User: What is the target, and where does the binder sit? These are the sequences.

Target: MAEKWKYKRIVAVKSDGLVVQIDGVAQTDRHGTDIDRMLEMYGDAGYKLIATNDTTFGGTPAIQYVFMASAGPLRD

Starting nanobody: EVQLQASGGGLVQAGGSLRLSCAASRSISNIMVDGWYRQAPGKQRELVASIFSNGNTLYPDSVKGRFAISRDNAENTVYLQMNSLKPEDTAVYYCNTEPRGTPDFWGQGTQVTVSS

This is the structural model for those sequences.
Amino acid sequence: MAEKWKYKRIVAVKSDGLVVQIDGVAQTDRHGTDIDRMLEMYGDAGYKLIATNDTTFGGTPAIQYVFMASAGPLRD
Amino acid sequence: EVQLQASGGGLVQAGGSLRLSCAASRSISNIMVDGWYRQAPGKQRELVASIFSNGNTLYPDSVKGRFAISRDNAENTVYLQMNSLKPEDTAVYYCNTEPRGTPDFWGQGTQVTVSS
Repeated sequence: MAEKWKYKRIVAVKSDGLVVQIDGVAQTDRHGTDIDRMLEMYGDAGYKLIATNDTTFGGTPAIQYVFMASAGPLRD
Repeated sequence: EVQLQASGGGLVQAGGSLRLSCAASRSISNIMVDGWYRQAPGKQRELVASIFSNGNTLYPDSVKGRFAISRDNAENTVYLQMNSLKPEDTAVYYCNTEPRGTPDFWGQGTQVTVSS
């Protein structure tokens, strides 16, 4: 049975892993949680990490983390 | 079918407080995270609070210490307590619930206007 999927995107600074963006929301105020803790929290809640991509945030090297969860069966 | 109803917005003076409610029409199984978002005119929607199924919370620094998210499972309701409100908090506030195995649910917005 085909599945629908939903995604969450988190961006963290490459050098220290501090989270600076969640679901496209630019965080000029840094969150106090690093990417390792985010992996734990989202994984415990049911999201699965499926991809990472190099990127930048305000000119600073960063990594985008893409998480996936089931959104249920695909209709039709 | 589950519906989320966001309420509790209004007009408040700077320094004031509001409590937003997001009531689900029935219980939702397998909740991974609940969230509050806001969108001001001409801006992208932004996350202002999350609460995970294990009780952990997240806030951007712009609201940290002023906003508190909580969940009442018996009432199928998520709350956002907003204290020390500022004019820059003016926005339409939306709630969502992200369950495993179903699509996300979104509430209709509730307007918050903070005057100086």

Reply: The target is a DUF4177 domain-containing protein from the Microgenomates group, possibly just one domain of it. The site includes a helix bearing Met38, Met41, Tyr42 and Ala45, the loop residue Tyr47, and strands bearing Lys6, Lys8 and Ser70. The nanobody's CDR2 faces the helix, and its CDR3 faces the strands.

All structures and binding effects here are computed, not measured. Numbering is sequential along each chain, with no antibody scheme. Each round builds on the best design so far, called the reference.

User: Rank p.Leu58Ala, p.Tyr59Trp, p.Arg100Lys and p.Gly101Ala, together, against the starting design.

Reply: The reference is predicted to bind far more strongly. In it, CDR2's Leu58 rests on target Met38 and Met41, CDR3's Gly101 forms a backbone hydrogen bond with target Ser70, and Tyr59 and Arg100 only graze the surface. The variant has no reliable pose. Lost hydrophobic contact could contribute, but the four swaps can't be separated.

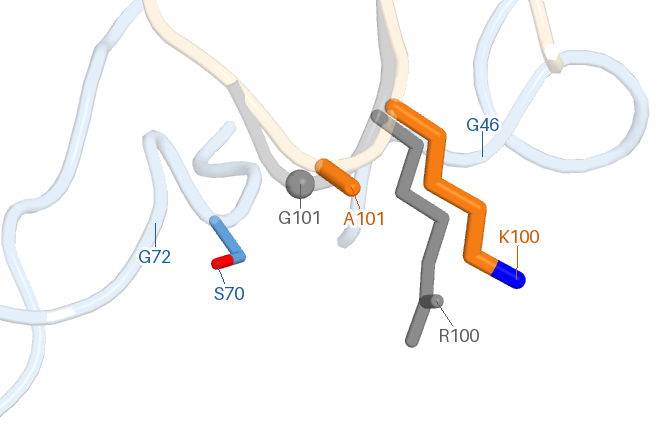
Swaps p.Arg100Lys and p.Gly101Ala overlaid on the earlier pose near target Gly46, Ser70 and Gly72, with old side chains gray, new ones orange and target residues blue. The close-ups each come from a single predicted structure, whose polar contacts are dashed; some don't hold up in repeat predictions, and the text doesn't count them.

User: I'm deciding whether to order p.Glu98Asp. Does it look better or worse?

Reply: Neither; predicted binding is about the same, so Glu98 stays. This CDR3 glutamate forms a salt bridge with target Lys8 and a hydrogen bond with Tyr47. The shorter aspartate keeps that hydrogen bond, rests against Tyr47 and pairs with Lys6 instead. Either lysine apparently serves as a partner for an acid here.

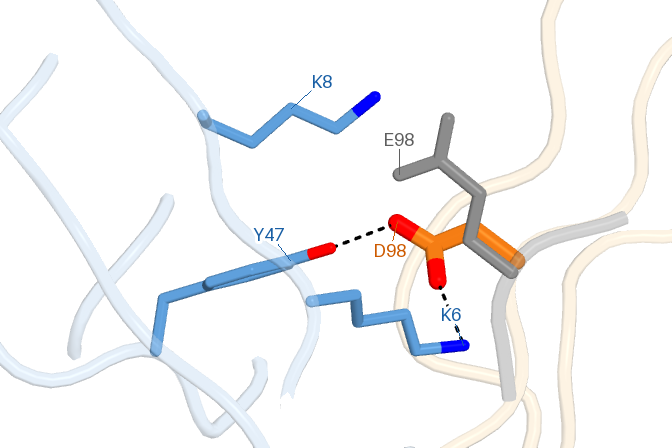
Swap p.Glu98Asp with target Lys6, Lys8 and Tyr47.

User: What's the outcome of combining p.Val33Ile, p.Leu58Ser, p.Arg100Ser and p.Gly101Leu?

Reply: A large predicted reduction, with no dependable pose. CDR1's Val33 only brushes target Tyr47 in the reference. Serine puts a small polar group where Leu58 meets two methionines, and leucine may crowd Gly101's backbone pairing with the target, though neither effect is isolated.

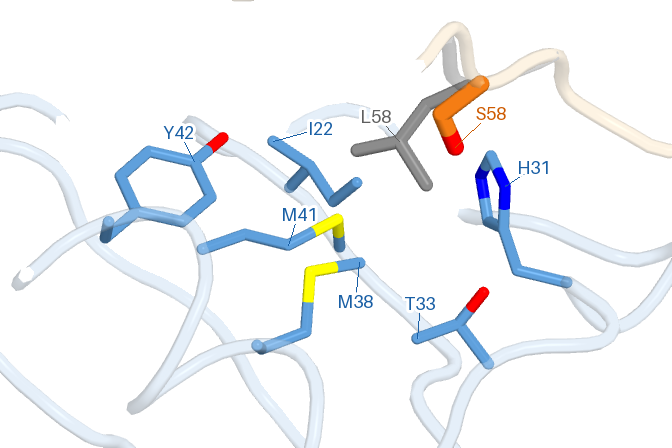
Swap p.Leu58Ser overlaid on the earlier pose near target Ile22, Met38, Met41 and Tyr42.

User: How does p.Phe52Trp rank against the reference?

Reply: The reference is expected to bind far more strongly. CDR2's Phe52 lies against Met41 and Tyr42 on the target helix, a nonpolar surface suited to a phenyl ring. The tryptophan variant can't be placed with confidence, which suggests its larger ring fits poorly.

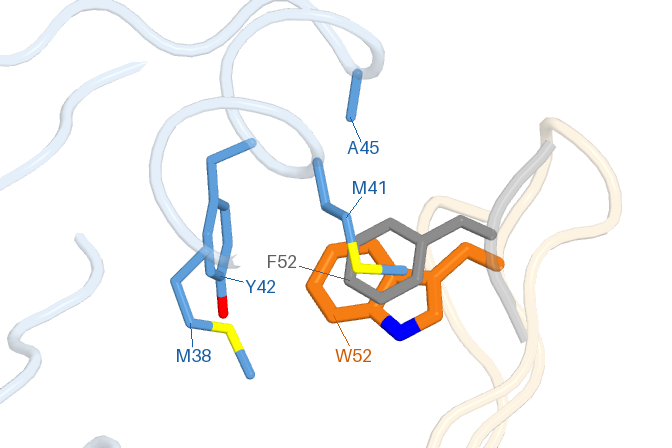
Swap p.Phe52Trp with target Met38, Met41, Tyr42 and Ala45.

User: Would a variant with p.Phe52Leu, p.Ser53Ala, p.Tyr59Phe and p.Glu98Gln do better or worse?

Reply: Worse; predicted binding drops sharply, and the pose is uncertain. Leucine removes the ring facing the target helix, and glutamine removes the charge that pairs with target Lys8. CDR2's Ser53 and Tyr59 have little contact to lose, so the other swaps are likelier causes.

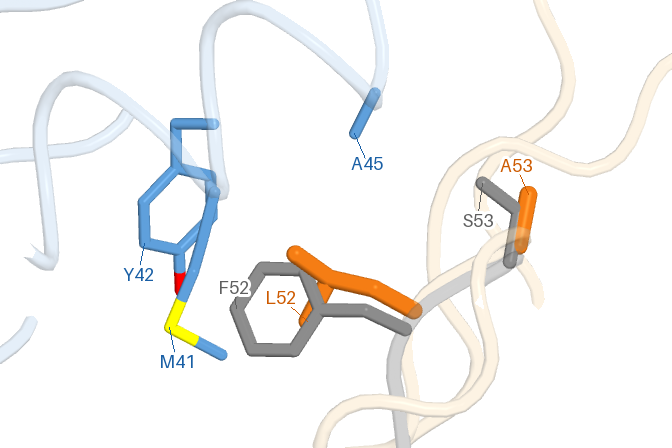
Swaps p.Phe52Leu and p.Ser53Ala with target Met41, Tyr42 and Ala45.

User: What's the predicted effect of p.Pro99Glu?

Reply: A reduction. CDR3's Pro99 hydrogen-bonds to target Lys6 through its backbone. A glutamate near a lysine might seem attractive, but the variant yields no trustworthy pose, and the contacts don't explain why.

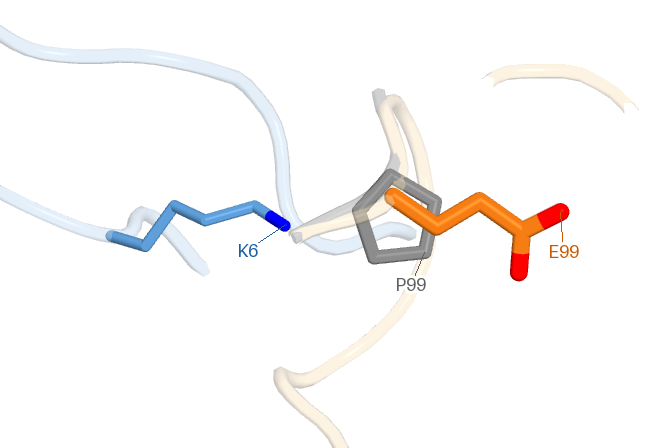
Swap p.Pro99Glu with target Lys6.

User: Rank the combination of p.Leu58Ile, p.Glu98Tyr, p.Arg100His and p.Pro103Lys.

Reply: The reference comes out far stronger in the predictions, and the variant's placement is unresolved. Tyrosine can't reproduce Glu98's salt bridge, and isoleucine reshapes the contact with the target methionines. CDR3's Pro103 skims target Lys6, so a lysine there could add repulsion. Any of these may contribute.

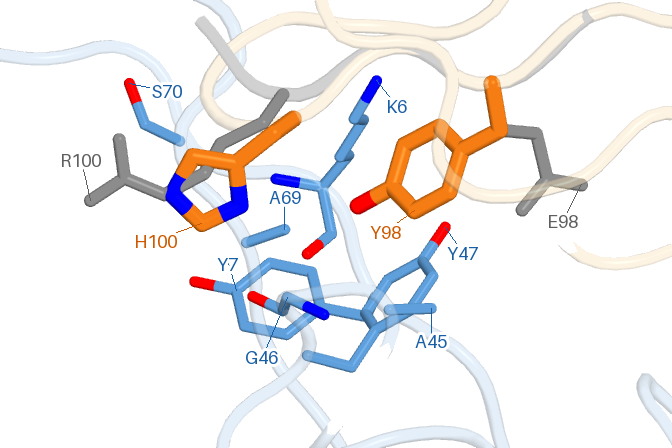
Swaps p.Arg100His and p.Glu98Tyr overlaid on the earlier pose near target Lys6, Tyr47 and Ser70.

User: If I order p.Glu98Arg, should I expect better or worse binding?

Reply: Worse; computed binding drops, and no convincing pose emerges. Arginine puts a positive charge where Glu98 pairs with target Lys8, with Lys6 nearby. Since aspartate holds up here, the sign of the charge probably matters more than exact reach.

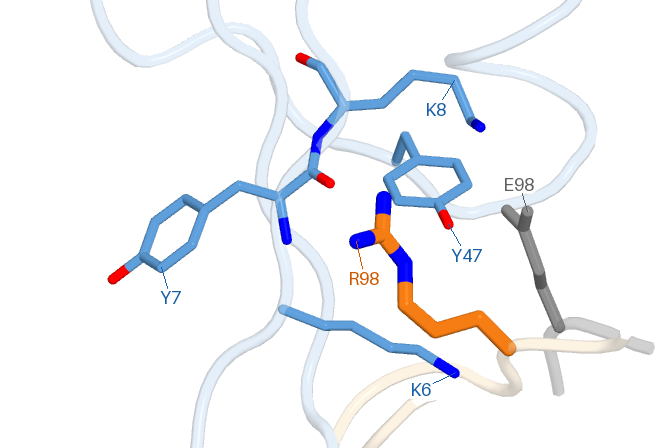
Swap p.Glu98Arg overlaid on the earlier pose near target Lys6, Lys8 and Tyr47.

User: What comes of p.Asp104His?

Reply: A large reduction in predicted binding. CDR3's Asp104 forms a salt bridge with target Lys6, which a mostly neutral histidine can't replace. The variant has no reliable pose, but this lone swap suggests that the acid is an important anchor.

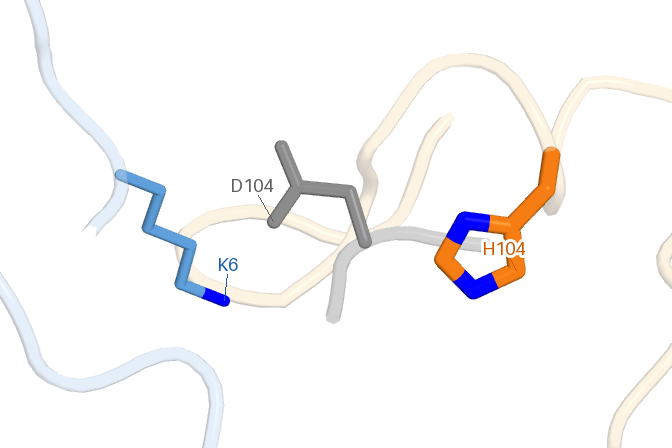
Swap p.Asp104His overlaid on the earlier pose near target Lys6.

User: Rank p.Arg100Asn against the reference.

Reply: The variant is predicted to be stronger and becomes the reference. Arg100 grazes target Gly46 and Ser70, while Asn100 grazes Ala69 and Ser70. The swap makes this CDR3 side chain smaller and neutral, but such faint contacts don't account for the gain.

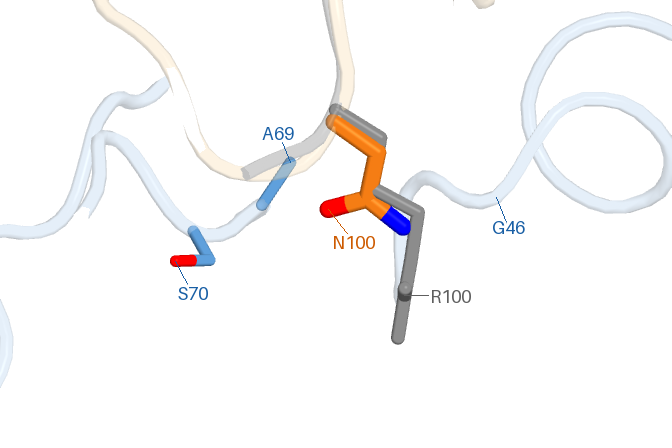
Swap p.Arg100Asn with target Gly46, Ala69 and Ser70.

User: Is p.Leu58Ala with p.Pro99Lys, p.Asn100Thr and p.Gly101Tyr better or worse?

Reply: Worse; predicted binding falls steeply, without a credible pose. Alanine has little surface to offer the target methionines, and lysine brings positive charge near target Lys6. Tyrosine adds bulk at Gly101, whose backbone bonds to target Ser70 and Gly72 in this reference. The effects can't be untangled.

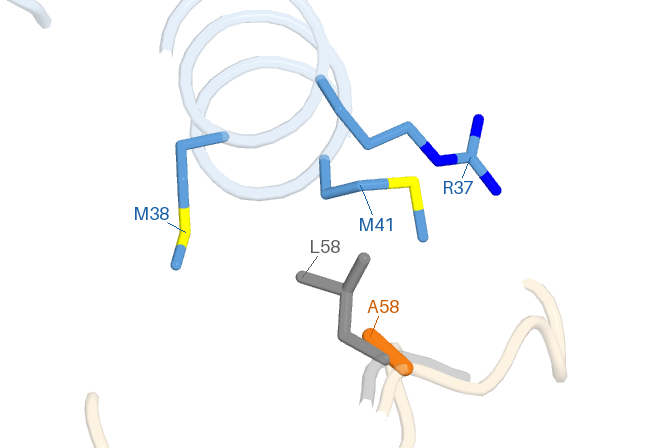
Swap p.Leu58Ala overlaid on the earlier pose near target Arg37, Met38 and Met41.

User: What's the outcome of p.Ser53Lys, p.Asn56Arg, p.Tyr59Pro and p.Pro99Gly together?

Reply: A predicted improvement, so all four carry forward with Asn100. In CDR2, Asn56 only brushes target Met41, whereas Arg56 lies against it and forms a salt bridge with Glu40, despite the like charge of nearby Arg37. Arginine's long stem and charged tip suit that mixed surface.

Lys53 has no lasting target contact, Pro59 grazes target His31 and Thr33, and Gly99 keeps the backbone bond to Lys6. Framework Pro60 also gains contact with target Arg37. Arg56 is a plausible contributor, but no variant isolates it.

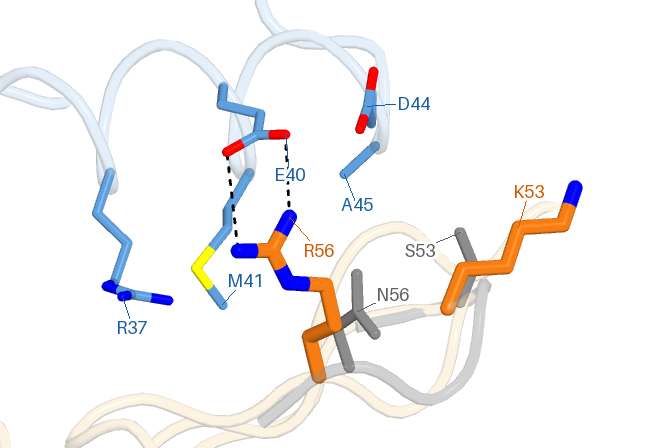
Swaps p.Asn56Arg and p.Ser53Lys with target Arg37, Glu40, Met41, Asp44 and Ala45.

User: Where does p.Phe52Pro with p.Leu58Ile, p.Glu98Asn and p.Asp104Val rank?

Reply: Far below the reference in predicted binding, with no settled pose. The swaps remove both acids that pair with the target lysines and alter both Phe52 and Leu58 against the helix. Damage on either side of the site could explain the loss.

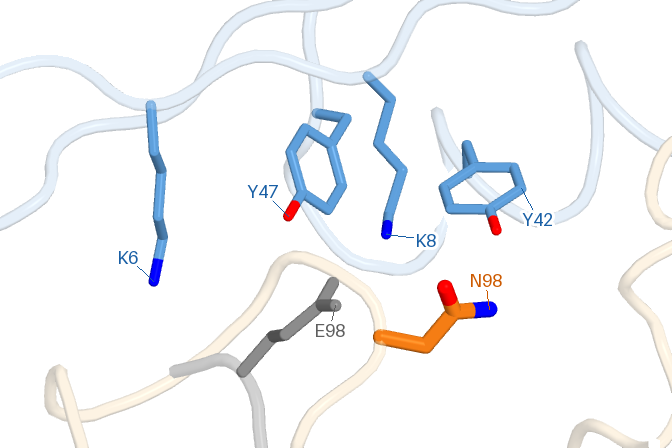
Swap p.Glu98Asn overlaid on the earlier pose near target Lys6, Lys8, Tyr42 and Tyr47.

User: I'm considering p.Phe52Tyr, p.Arg56Thr, p.Pro59Ile and p.Pro103Ile together. Better or worse?

Reply: Much worse in the predictions, and the nanobody sits differently. Tyr52 contacts target Ile22, Met38, Met41 and Tyr42, adding a hydrogen bond to Tyr42. However, Thr56 lacks the Glu40 salt bridge, Ile59 only skims target Val25 and Ala26, and Ile103 has no steady contact. A new hydrogen bond need not mean a better interface overall.

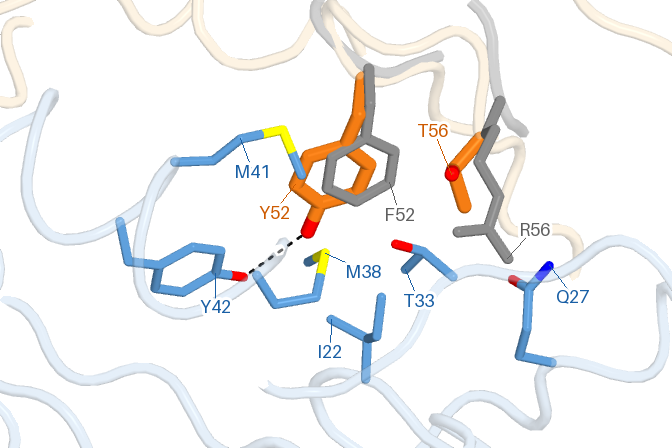
Swaps p.Phe52Tyr and p.Arg56Thr, with the old binder overlaid on the new pose, near target Ile22, Gln27, Met41 and Tyr42.

User: What does p.Phe52Trp do on this reference?

Reply: It brings a large predicted reduction. Trp52 touches the same target residues as Phe52: Met41, Tyr42 and Ala45. The contacts alone don't explain the loss, but seeing it in two backgrounds suggests that tryptophan's shape is a poor match.

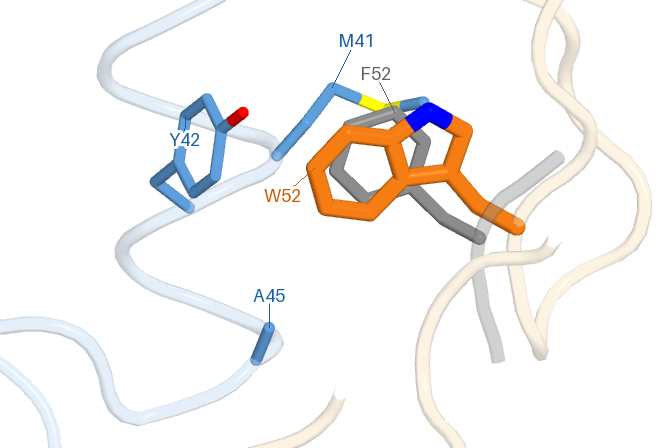
Swap p.Phe52Trp with target Met41, Tyr42 and Ala45.

User: Rank p.Phe52Val against the reference.

Reply: The reference is predicted to bind more strongly. Val52 keeps target Met41 and picks up Asp44, but loses Tyr42 and Ala45. CDR1's Met32 also loses target Gly46, Tyr47 and Ala69. Arg56 gains a salt bridge to target Asp44 and closer contact with Arg37 and Glu40, evidently not enough to compensate. Valine seems too small to stand in for the ring.

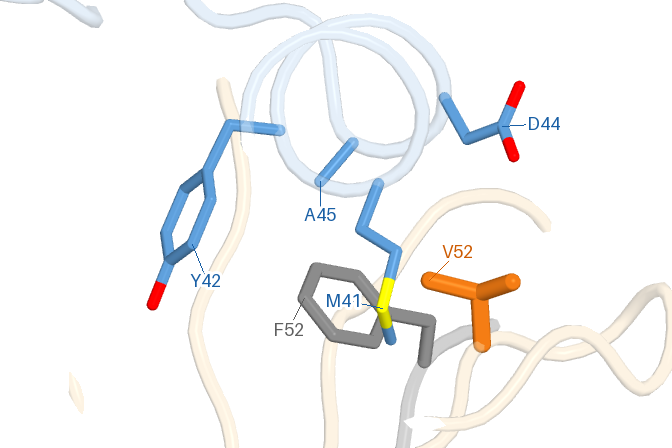
Swap p.Phe52Val with target Met41, Tyr42, Asp44 and Ala45.

User: Which design is best overall?

Reply: The one from round 12, carrying p.Ser53Lys, p.Asn56Arg, p.Tyr59Pro, p.Pro99Gly and p.Arg100Asn. It is predicted to bind far better than the start, with moderate confidence in its interface.

Final nanobody: EVQLQASGGGLVQAGGSLRLSCAASRSISNIMVDGWYRQAPGKQRELVASIFKNGRTLPPDSVKGRFAISRDNAENTVYLQMNSLKPEDTAVYYCNTEGNGTPDFWGQGTQVTVSS

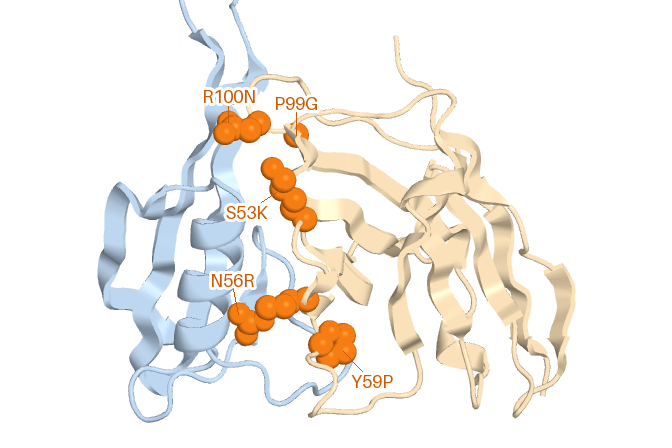
The final complex, with the target pale blue, the binder pale orange and side chains that differ from the start as orange spheres.

User: What does this target want from a binder?

Reply: The predictions favor hydrophobic contact with its helix and acids facing its lysines. On the binder, phenylalanine at 52 outperforms both tryptophan and valine. Leu58 covers target Met38 and Met41, and Met32 covers the area around Tyr47, though neither is tested alone. Position 98 favors glutamate or aspartate, and 104 favors aspartate opposite target Lys6.

Backbone hydrogen bonds from binder positions 99, 101 and 102 hold CDR3 against the target strands. Glycine at 101 is the cautious choice, since its replacements appear only in combinations. Asparagine is favored over arginine at 100, and Arg56 reaching target Glu40 is part of a favorable set.

The predictions argue against resizing Phe52, putting arginine at 98 or glutamate at 99, and giving up the acid at 104.